# Swaps in a minibinder against FES1

The target was the Hsp70 nucleotide exchange factor FES1 from leotiomyceta.

Target sequence: MDANMNNLLKWGIQNSSGTANSTTDNNASSGAAAPARGLDPQALAALLGGPSDADLMKEAMAALHSDEVDLDNKLTAFDNFEQLIETIDNANNMENLGLWTPLLELLKHDEKEMRKMAAWCVGTAVQNNEKAQDKLLVFNAIPTLVGMSTTDPDEAVRRKAVYALSSAVRNYQPSMDEFVKHLPEGEGYPRGEKVDAGDMDTIDGIMNKLRARQVESA

Starting binder sequence: SEAARRARKARRAEHHRARLERLREEYGLPPDDDEPFGSDSLFSDDDDDAFPELLLLLQRRYGVR

Modelled complex:
Amino acid sequence: MDANMNNLLKWGIQNSSGTANSTTDNNASSGAAAPARGLDPQALAALLGGPSDADLMKEAMAALHSDEVDLDNKLTAFDNFEQLIETIDNANNMENLGLWTPLLELLKHDEKEMRKMAAWCVGTAVQNNEKAQDKLLVFNAIPTLVGMSTTDPDEAVRRKAVYALSSAVRNYQPSMDEFVKHLPEGEGYPRGEKVDAGDMDTIDGIMNKLRARQVESA
Amino acid sequence: SEAARRARKARRAEHHRARLERLREEYGLPPDDDEPFGSDSLFSDDDDDAFPELLLLLQRRYGVR
């Protein structure tokens, strides 16, 4: 089925003015009588028997934990999972689906690329998202992420842990307070100090220092 | 495999490019003539760090998710 060609035809009929783009979601939601209220894409996919985003998220997580899925396919599933949780509704649904614990377990995975992607997904889920930031704190993930940012042997993993921490603490004081308690002693970190979660310049400074940190003894 | 790794990185780069375009439209962001964050290197399939760091900057400047 060619949705693009149908959309062009609908634009011509619908407006007579020749507006030619994605009209279906605009018209289905804005001008409909009761029978033409329109289905959102997920409801339509479920009606037709296709998988919902929740189904896809659960399937991806199951693949990530399967001993029968090789690393390349796990990393593809992780990319798919990361893209699904870019939508704030999907990120917030992780708790209802029981997906926080299995995601956070992957922060300690033996494979560095799995640890990197787990931290990446944490950062995506909580970025500018207070509900997800609340859940991350409840699962006590901040100390794990700080440990990864300071001691993981892989630089890409450390950098993604910094991204996850940055997303977790900005504009969210409870995790900012927890974060500073776990910063390394010395090295100019404000360990244990009160840092305002809205002070973006100070937070940038801390995160840049973590990114520049040398982990292996030189 | 290396071919699988390249394919994933290429898909990710294209996904990030499309996402940035949607964010620019949604938030009314300036065009990418700001060199540090509008470079084609941000969307190369060789750099997993560039786009997440750009999102954090955009969140700071424009409140983007």

All structures and binding effects described here were computed, and none was measured.

## p.Arg19Gln, p.Pro52Leu and p.Arg60Tyr

Predicted binding after p.Arg19Gln, p.Pro52Leu and p.Arg60Tyr was better than that of the starting design. In the binder's second helix, Arg60 had formed a salt bridge with target Asp204 but sat near the like-charged Arg170. Tyr60 lay against Arg170 and Met200 and hydrogen-bonded to Asp204, plausibly relieving repulsion. Leu52 added target Lys160 to proline's contacts with Trp120 and Tyr163, while Gln19, in the first helix, gave up a salt bridge to target Glu86. The pose shifted, and no swap could be credited alone. This mutant became the running best.

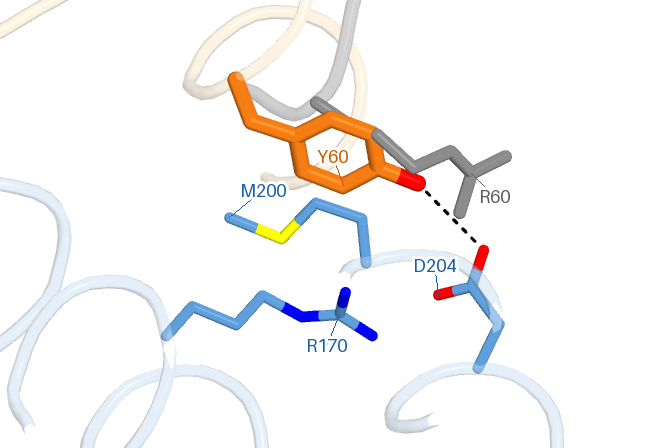
The p.Arg60Tyr swap near target Arg170, Met200 and Asp204, with the old side chain gray, the new one orange and target residues blue. Here and below, any dashes link polar atoms that lie close in one sampled model; some don't hold up in repeat predictions, and the text doesn't count them.

## p.Asp48Glu, p.Leu52Asn and p.Leu57Pro

With p.Asp48Glu, p.Leu52Asn and p.Leu57Pro, predicted affinity decreased sharply. Glu48 exchanged contact with target Trp120 for a salt bridge to Lys116, and Asn52 put a polar amide against the target's aromatic Trp120 and Tyr163. Position 57 had no stable contact before or after, but proline lacks the backbone NH that a helix needs and may have distorted the second helix.

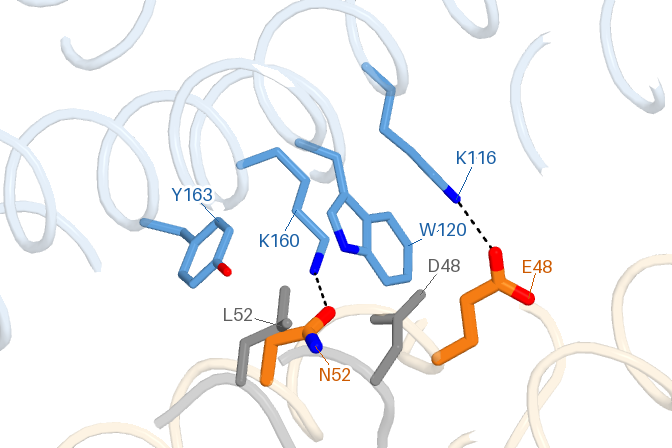
The p.Leu52Asn and p.Asp48Glu swaps with target Lys116, Trp120, Lys160 and Tyr163.

## p.Asp49Gln, p.Glu53Gln and p.Tyr60Ser

Once p.Asp49Gln, p.Glu53Gln and p.Tyr60Ser were introduced, the modelled interaction weakened greatly. Neutralizing the two acids removed salt bridges from binder position 49 to target Arg159 and Lys160, and from position 53 to target Arg211. Ser60 hydrogen-bonded to target Arg170 but no longer covered Met200. Both lost charge pairing and lost packing probably contributed.

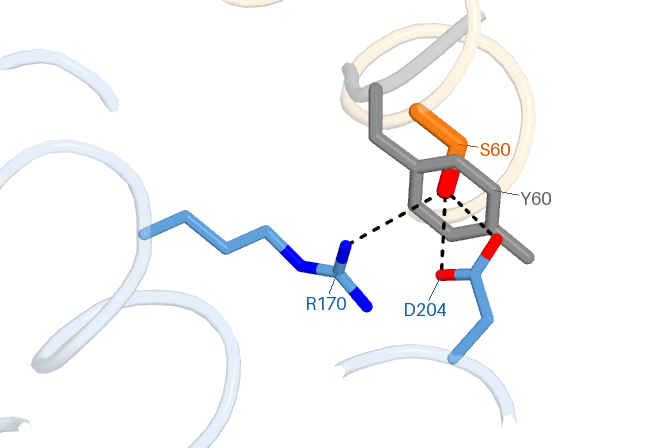
The p.Tyr60Ser swap near target Arg170 and Asp204, with the old binder laid onto the new pose.

## p.Arg8Asn, p.His15Tyr and p.Arg65Ala

After p.Arg8Asn, p.His15Tyr and p.Arg65Ala, expected affinity was far lower, and the binder could not be placed reliably. In the running best, Arg8 had paired with target Asp72 and rested on Leu75 and Thr76. His15 had engaged target Gln83 and Glu86, and the terminal Arg65 had made a backbone hydrogen bond to target Asn128. Which change mattered most was unclear.

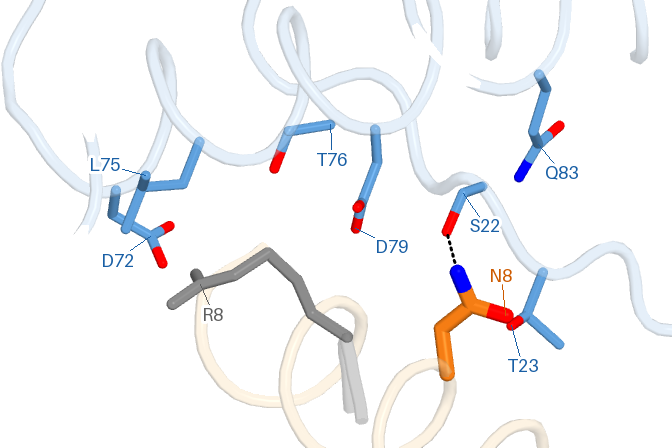
The p.Arg8Asn swap among target residues including Asp72, Leu75, Thr76 and Asp79.

## p.Asp49Thr

The p.Asp49Thr mutant lost predicted affinity. Thr49 still touched target Arg159 and hydrogen-bonded to Lys160, but the salt bridges to both were gone. This lone swap suggested that the basic patch preferred a negative charge to a merely polar group.

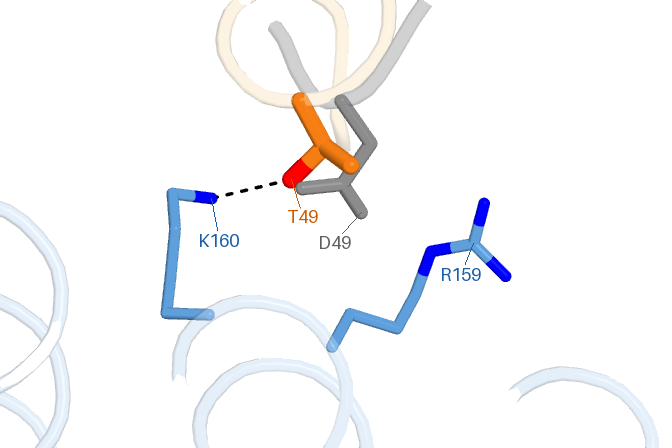
The p.Asp49Thr swap beside target Arg159 and Lys160, with the old binder laid onto the new pose.

## p.Arg8Tyr

By the model's reckoning, the p.Arg8Tyr mutant was a much weaker binder than the running best, and it had no trustworthy pose. Arginine had offered both a long stem for target Leu75 and Thr76 and a positive tip for Asp72. A rigid, neutral ring cannot do both jobs, so Arg8 appeared to be an anchor for the first helix.

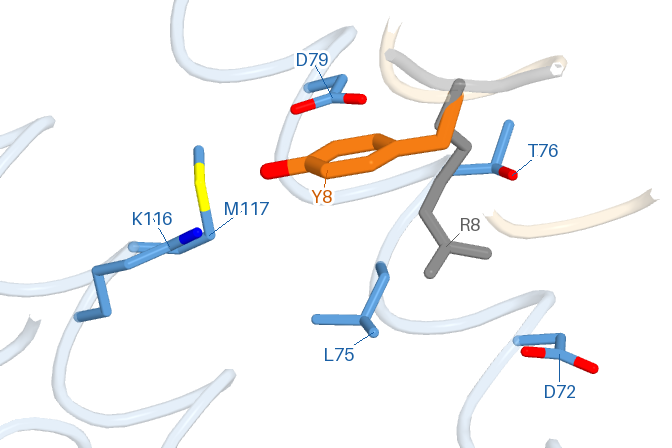
The p.Arg8Tyr mutant laid onto the earlier pose, near target Asp72, Leu75, Thr76 and Asp79.

## p.His15Glu

Computed binding after p.His15Glu was far worse than that of the running best. Glu15 hydrogen-bonded to target Gln83 but lost histidine's contacts with Glu86, which probably repelled the new acid. As the pose moved, binder Arg8 switched from target Asp72 to Asp79, and binder Arg12 lost its salt bridge to Glu86.

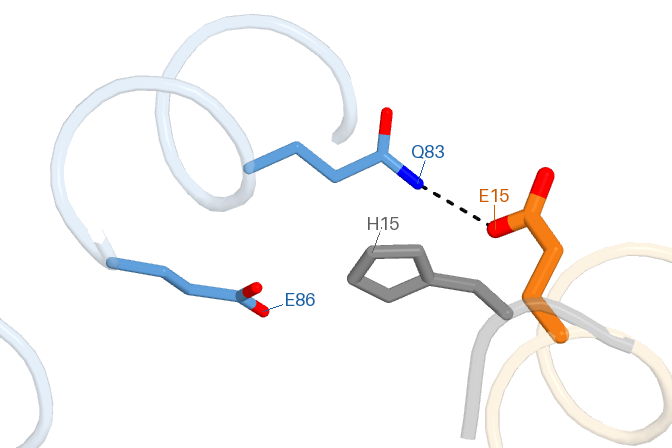
The p.His15Glu swap beside target Gln83 and Glu86.

## p.Leu56Thr

With p.Leu56Thr, predicted affinity increased. Leu56, in the second helix, had touched target Gln127, Tyr163 and Ser167, whereas threonine settled against Arg170. Elsewhere, binder Arg61 gained a hydrogen bond to the backbone of target Met200, and binder Arg17 reached target Ser16. A smaller, polar side chain may have seated the helix better in these largely polar surroundings. The swap joined the running best.

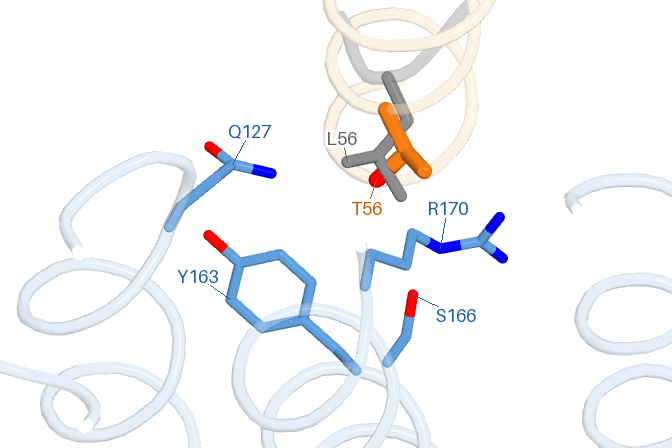
The p.Leu56Thr swap among target Gln127, Tyr163, Ser166 and Arg170, with the old binder laid onto the new pose.

## p.Ser1Thr, p.Ala13Glu and p.Leu23Asp

Once p.Ser1Thr, p.Ala13Glu and p.Leu23Asp were introduced, the computed interaction weakened severely and the pose changed. Thr1 kept the backbone hydrogen bond to target Asp72, while Glu13 lost alanine's glancing contact around target Ser17. Asp23 abandoned target Leu9. Replacing a leucine pair with a charge beside a greasy surface was a likely cause, though it was not tested alone.

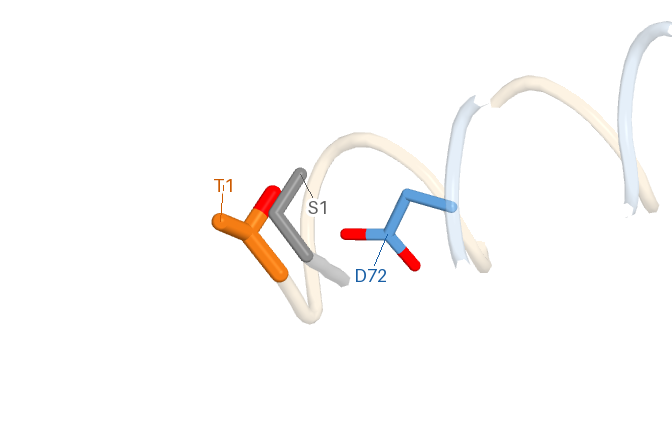
The p.Ser1Thr swap beside target Asp72.

## p.His16Lys, p.Ser39Pro and p.Leu54Met

After p.His16Lys, p.Ser39Pro and p.Leu54Met, modelled affinity was lower. His16 had rested on target Trp120, which lysine only grazed, and Met54 lost leucine's contact with target Leu8. Position 39, in the binder's loop, had no lasting contact either way. The pose shifted, and looser packing at the two sites may have explained the decline.

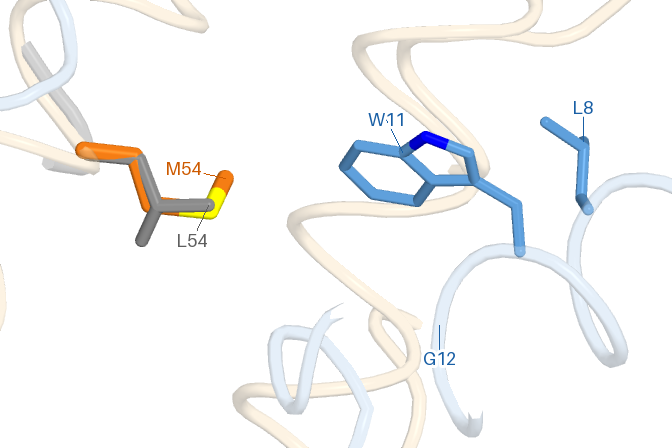
The p.Leu54Met swap near target Leu8, Trp11 and Gly12.

## p.Glu35Asp, p.Asp48Glu and p.Leu54Ile

The mutant carrying p.Glu35Asp, p.Asp48Glu and p.Leu54Ile lost predicted affinity. Glu48 stayed on target Trp120 and added salt bridges to Lys116 and Lys160. However, Ile54 lost target Leu8, Asp35 lost a faint contact with target Gln14, and binder Leu20 and Leu23 slipped off the target's N-terminal helix. The new charge pairs apparently did not make up for that lost packing.

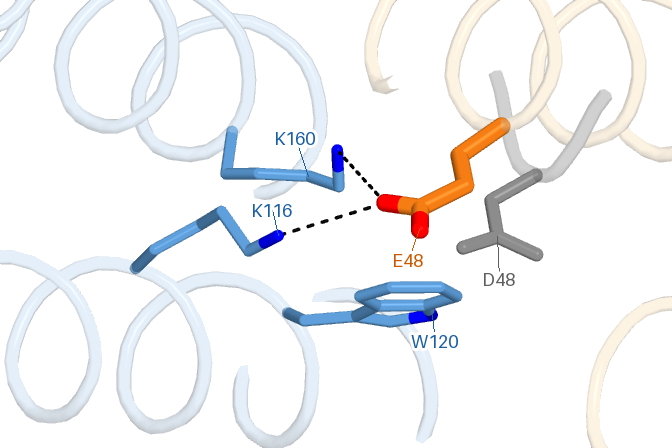
The p.Asp48Glu swap with target Lys116, Trp120 and Lys160.

## p.Gln59Arg

By the model's reckoning, the p.Gln59Arg mutant was a stronger binder than the running best. Late in the second helix, Gln59 had simply leaned on target Gln127. Arginine kept that contact and added a hydrogen bond, perhaps thanks to its greater reach and several donor groups. Although binder Phe43 lost contact with target Asn15 and Ser16, the swap was carried forward.

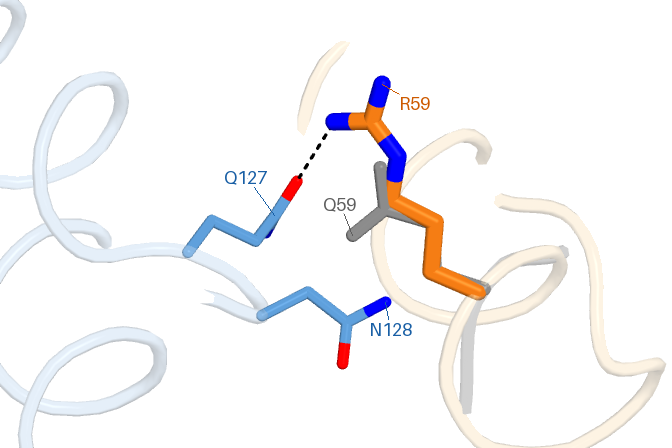
The p.Gln59Arg swap beside target Gln127 and Asn128.

## p.Asp48Gln

Predicted binding after p.Asp48Gln was worse than that of the running best. Both side chains lay against target Trp120, and binder Asp45 even gained a salt bridge to target Lys116, so the contacts did not explain the result. A short acid may simply have suited this lysine-flanked spot at the start of the second helix.

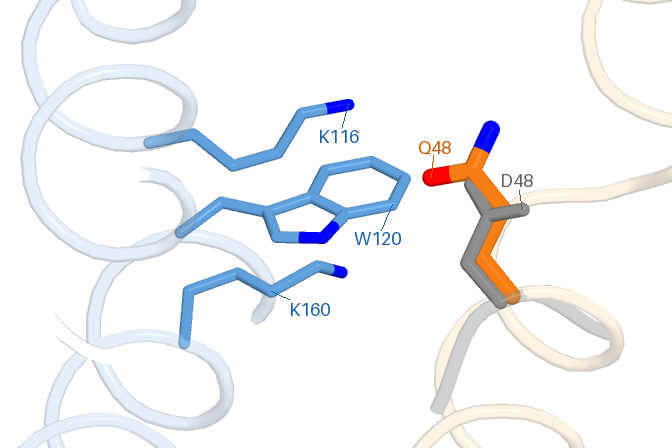
The p.Asp48Gln swap with target Lys116, Trp120 and Lys160.

## p.Arg5Glu

With p.Arg5Glu, expected affinity stayed about the same. Arg5, early in the first helix, had no consistent partner. Glutamate came near the like-charged target Glu113 without evident cost, suggesting a peripheral position. The swap was not retained.

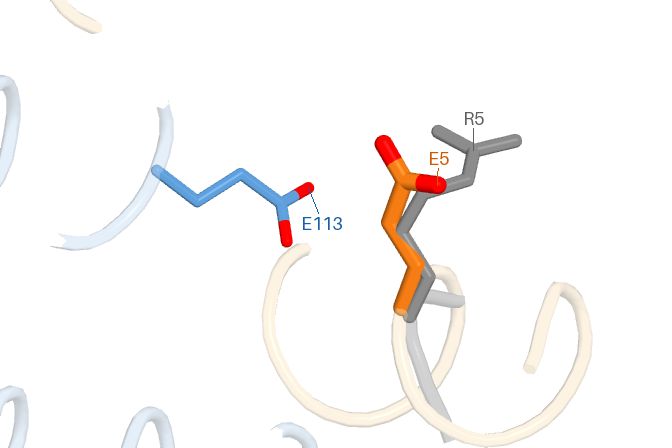
The p.Arg5Glu swap near target Glu113.

## p.Arg8Lys, p.Glu21Arg and p.Asp33Leu

Once p.Arg8Lys, p.Glu21Arg and p.Asp33Leu were introduced, the modelled interaction weakened. Lys8 touched target Leu75 and Asp79 but, despite its charge, did not bridge to Asp72. Arg21 lost contact with target Ile13, and Leu33, in the loop, gave up a salt bridge to target Lys10. Any of these losses could have contributed.

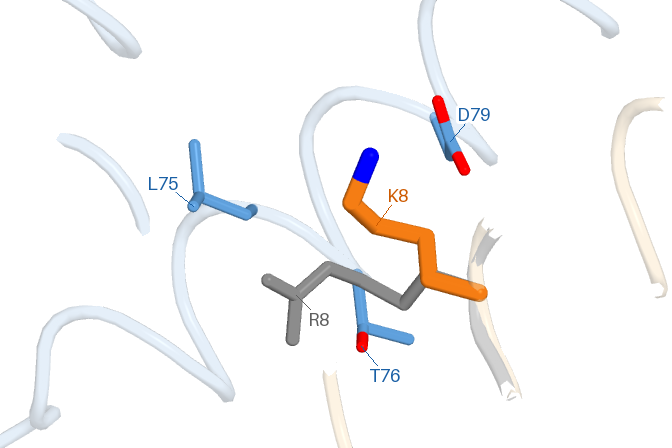
The p.Arg8Lys swap near target Leu75, Thr76 and Asp79, with the old binder laid onto the new pose.

## p.Asp48Gln, p.Phe51Tyr and p.Leu54Ile

After p.Asp48Gln, p.Phe51Tyr and p.Leu54Ile, computed affinity was much lower. Gln48 left target Trp120, Ile54 left target Leu8 and Trp11, and neither ring at position 51 held a contact. In the shifted pose, binder Thr56 and Tyr60 also lost target Arg170 and Met200, respectively. The drop exceeded that for p.Asp48Gln alone, suggesting that one or both companion swaps added to it.

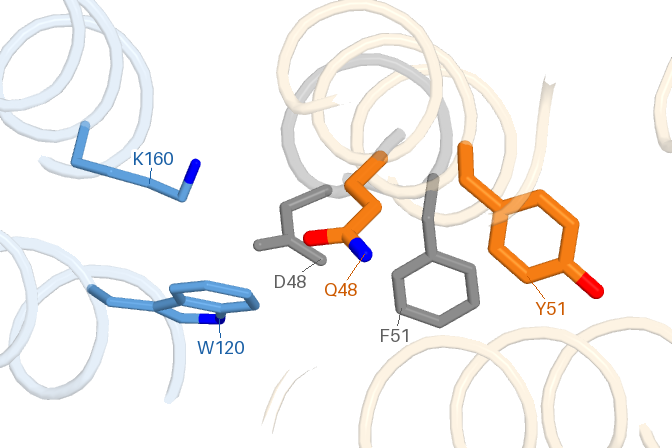
The p.Asp48Gln and p.Phe51Tyr swaps with target Trp120 and Lys160.

## p.Leu42Glu

The p.Leu42Glu mutant roughly kept its predicted affinity. Leu42, in the loop, had only brushed target Leu8, and glutamate found no regular partner, so there was probably little to lose. The running best stayed unchanged.

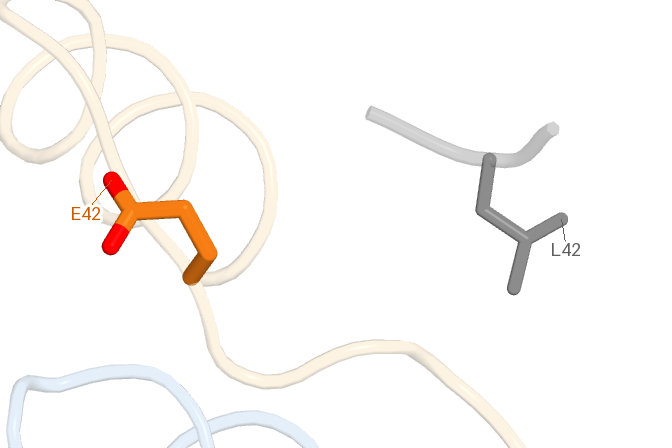
The p.Leu42Glu swap, with the old binder laid onto the new pose and no target residue close enough to draw.

## p.Phe43Met, p.Asp49Tyr and p.Arg59Thr

By the model's reckoning, the mutant with p.Phe43Met, p.Asp49Tyr and p.Arg59Thr was a weaker binder than the running best. Met43 lost the ring's contacts with target Leu8 and Trp11. Tyr49 reached target Arg211 but forfeited the salt bridge to Lys160, in keeping with the earlier neutral replacements. Thr59 touched target Asn128 instead of bonding to Gln127, and binder Thr56 also lost a hydrogen bond to Gln127. The blame could not be divided among the swaps.

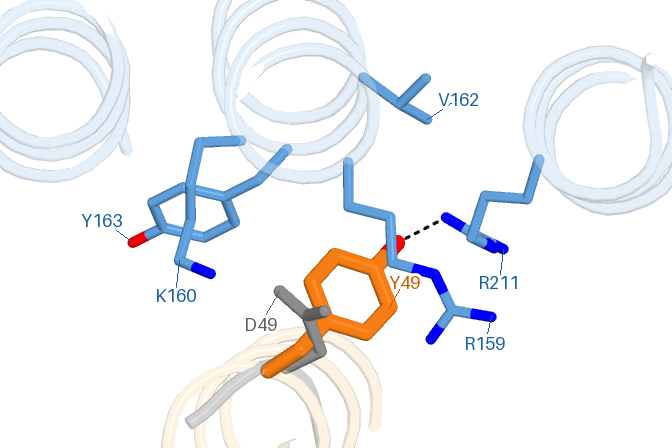
The p.Asp49Tyr swap among target Arg159, Lys160, Val162, Tyr163 and Arg211.

## The final design

The best design overall carried p.Arg19Gln, p.Pro52Leu, p.Leu56Thr, p.Gln59Arg and p.Arg60Tyr. It was predicted to bind far better than the starting design, with a confidently modelled interface.

Final binder sequence: SEAARRARKARRAEHHRAQLERLREEYGLPPDDDEPFGSDSLFSDDDDDAFLELLTLLRYRYGVR

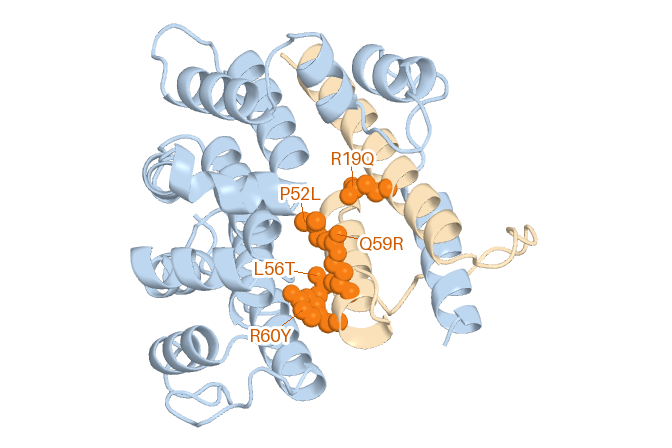
The whole final complex, with the target pale blue, the binder pale orange and side chains that differ from the start as orange spheres.

## What FES1 wants from a binder

Along the binder's first helix, the predictions favored Arg8 and His15 facing the target's acidic stretch from Asp72 to Glu86, with Arg12 supplying further salt bridges. In the second helix, they favored aspartate at 48 beside target Trp120, and acids at 49 and 53 facing target Arg159, Lys160 and Arg211. Around target Gln127 and Arg170, small, polar Thr56 and long, hydrogen-bonding Arg59 each helped on its own.

The support for packing residues came from combined swaps and was less certain. It favored Leu52 against target Trp120 and Tyr163, His16 against Trp120, Tyr60 over Arg170 and Met200, and binder Leu23, Phe43 and Leu54 against target Leu8, Leu9 and Trp11.

Binder positions 5 and 42 tolerated glutamate. The predictions argued against replacing Arg8, putting an acid at 15 or neutralizing 48 or 49, and more tentatively against proline within the second helix or disturbing the hydrophobic contacts with the target's N-terminal helix.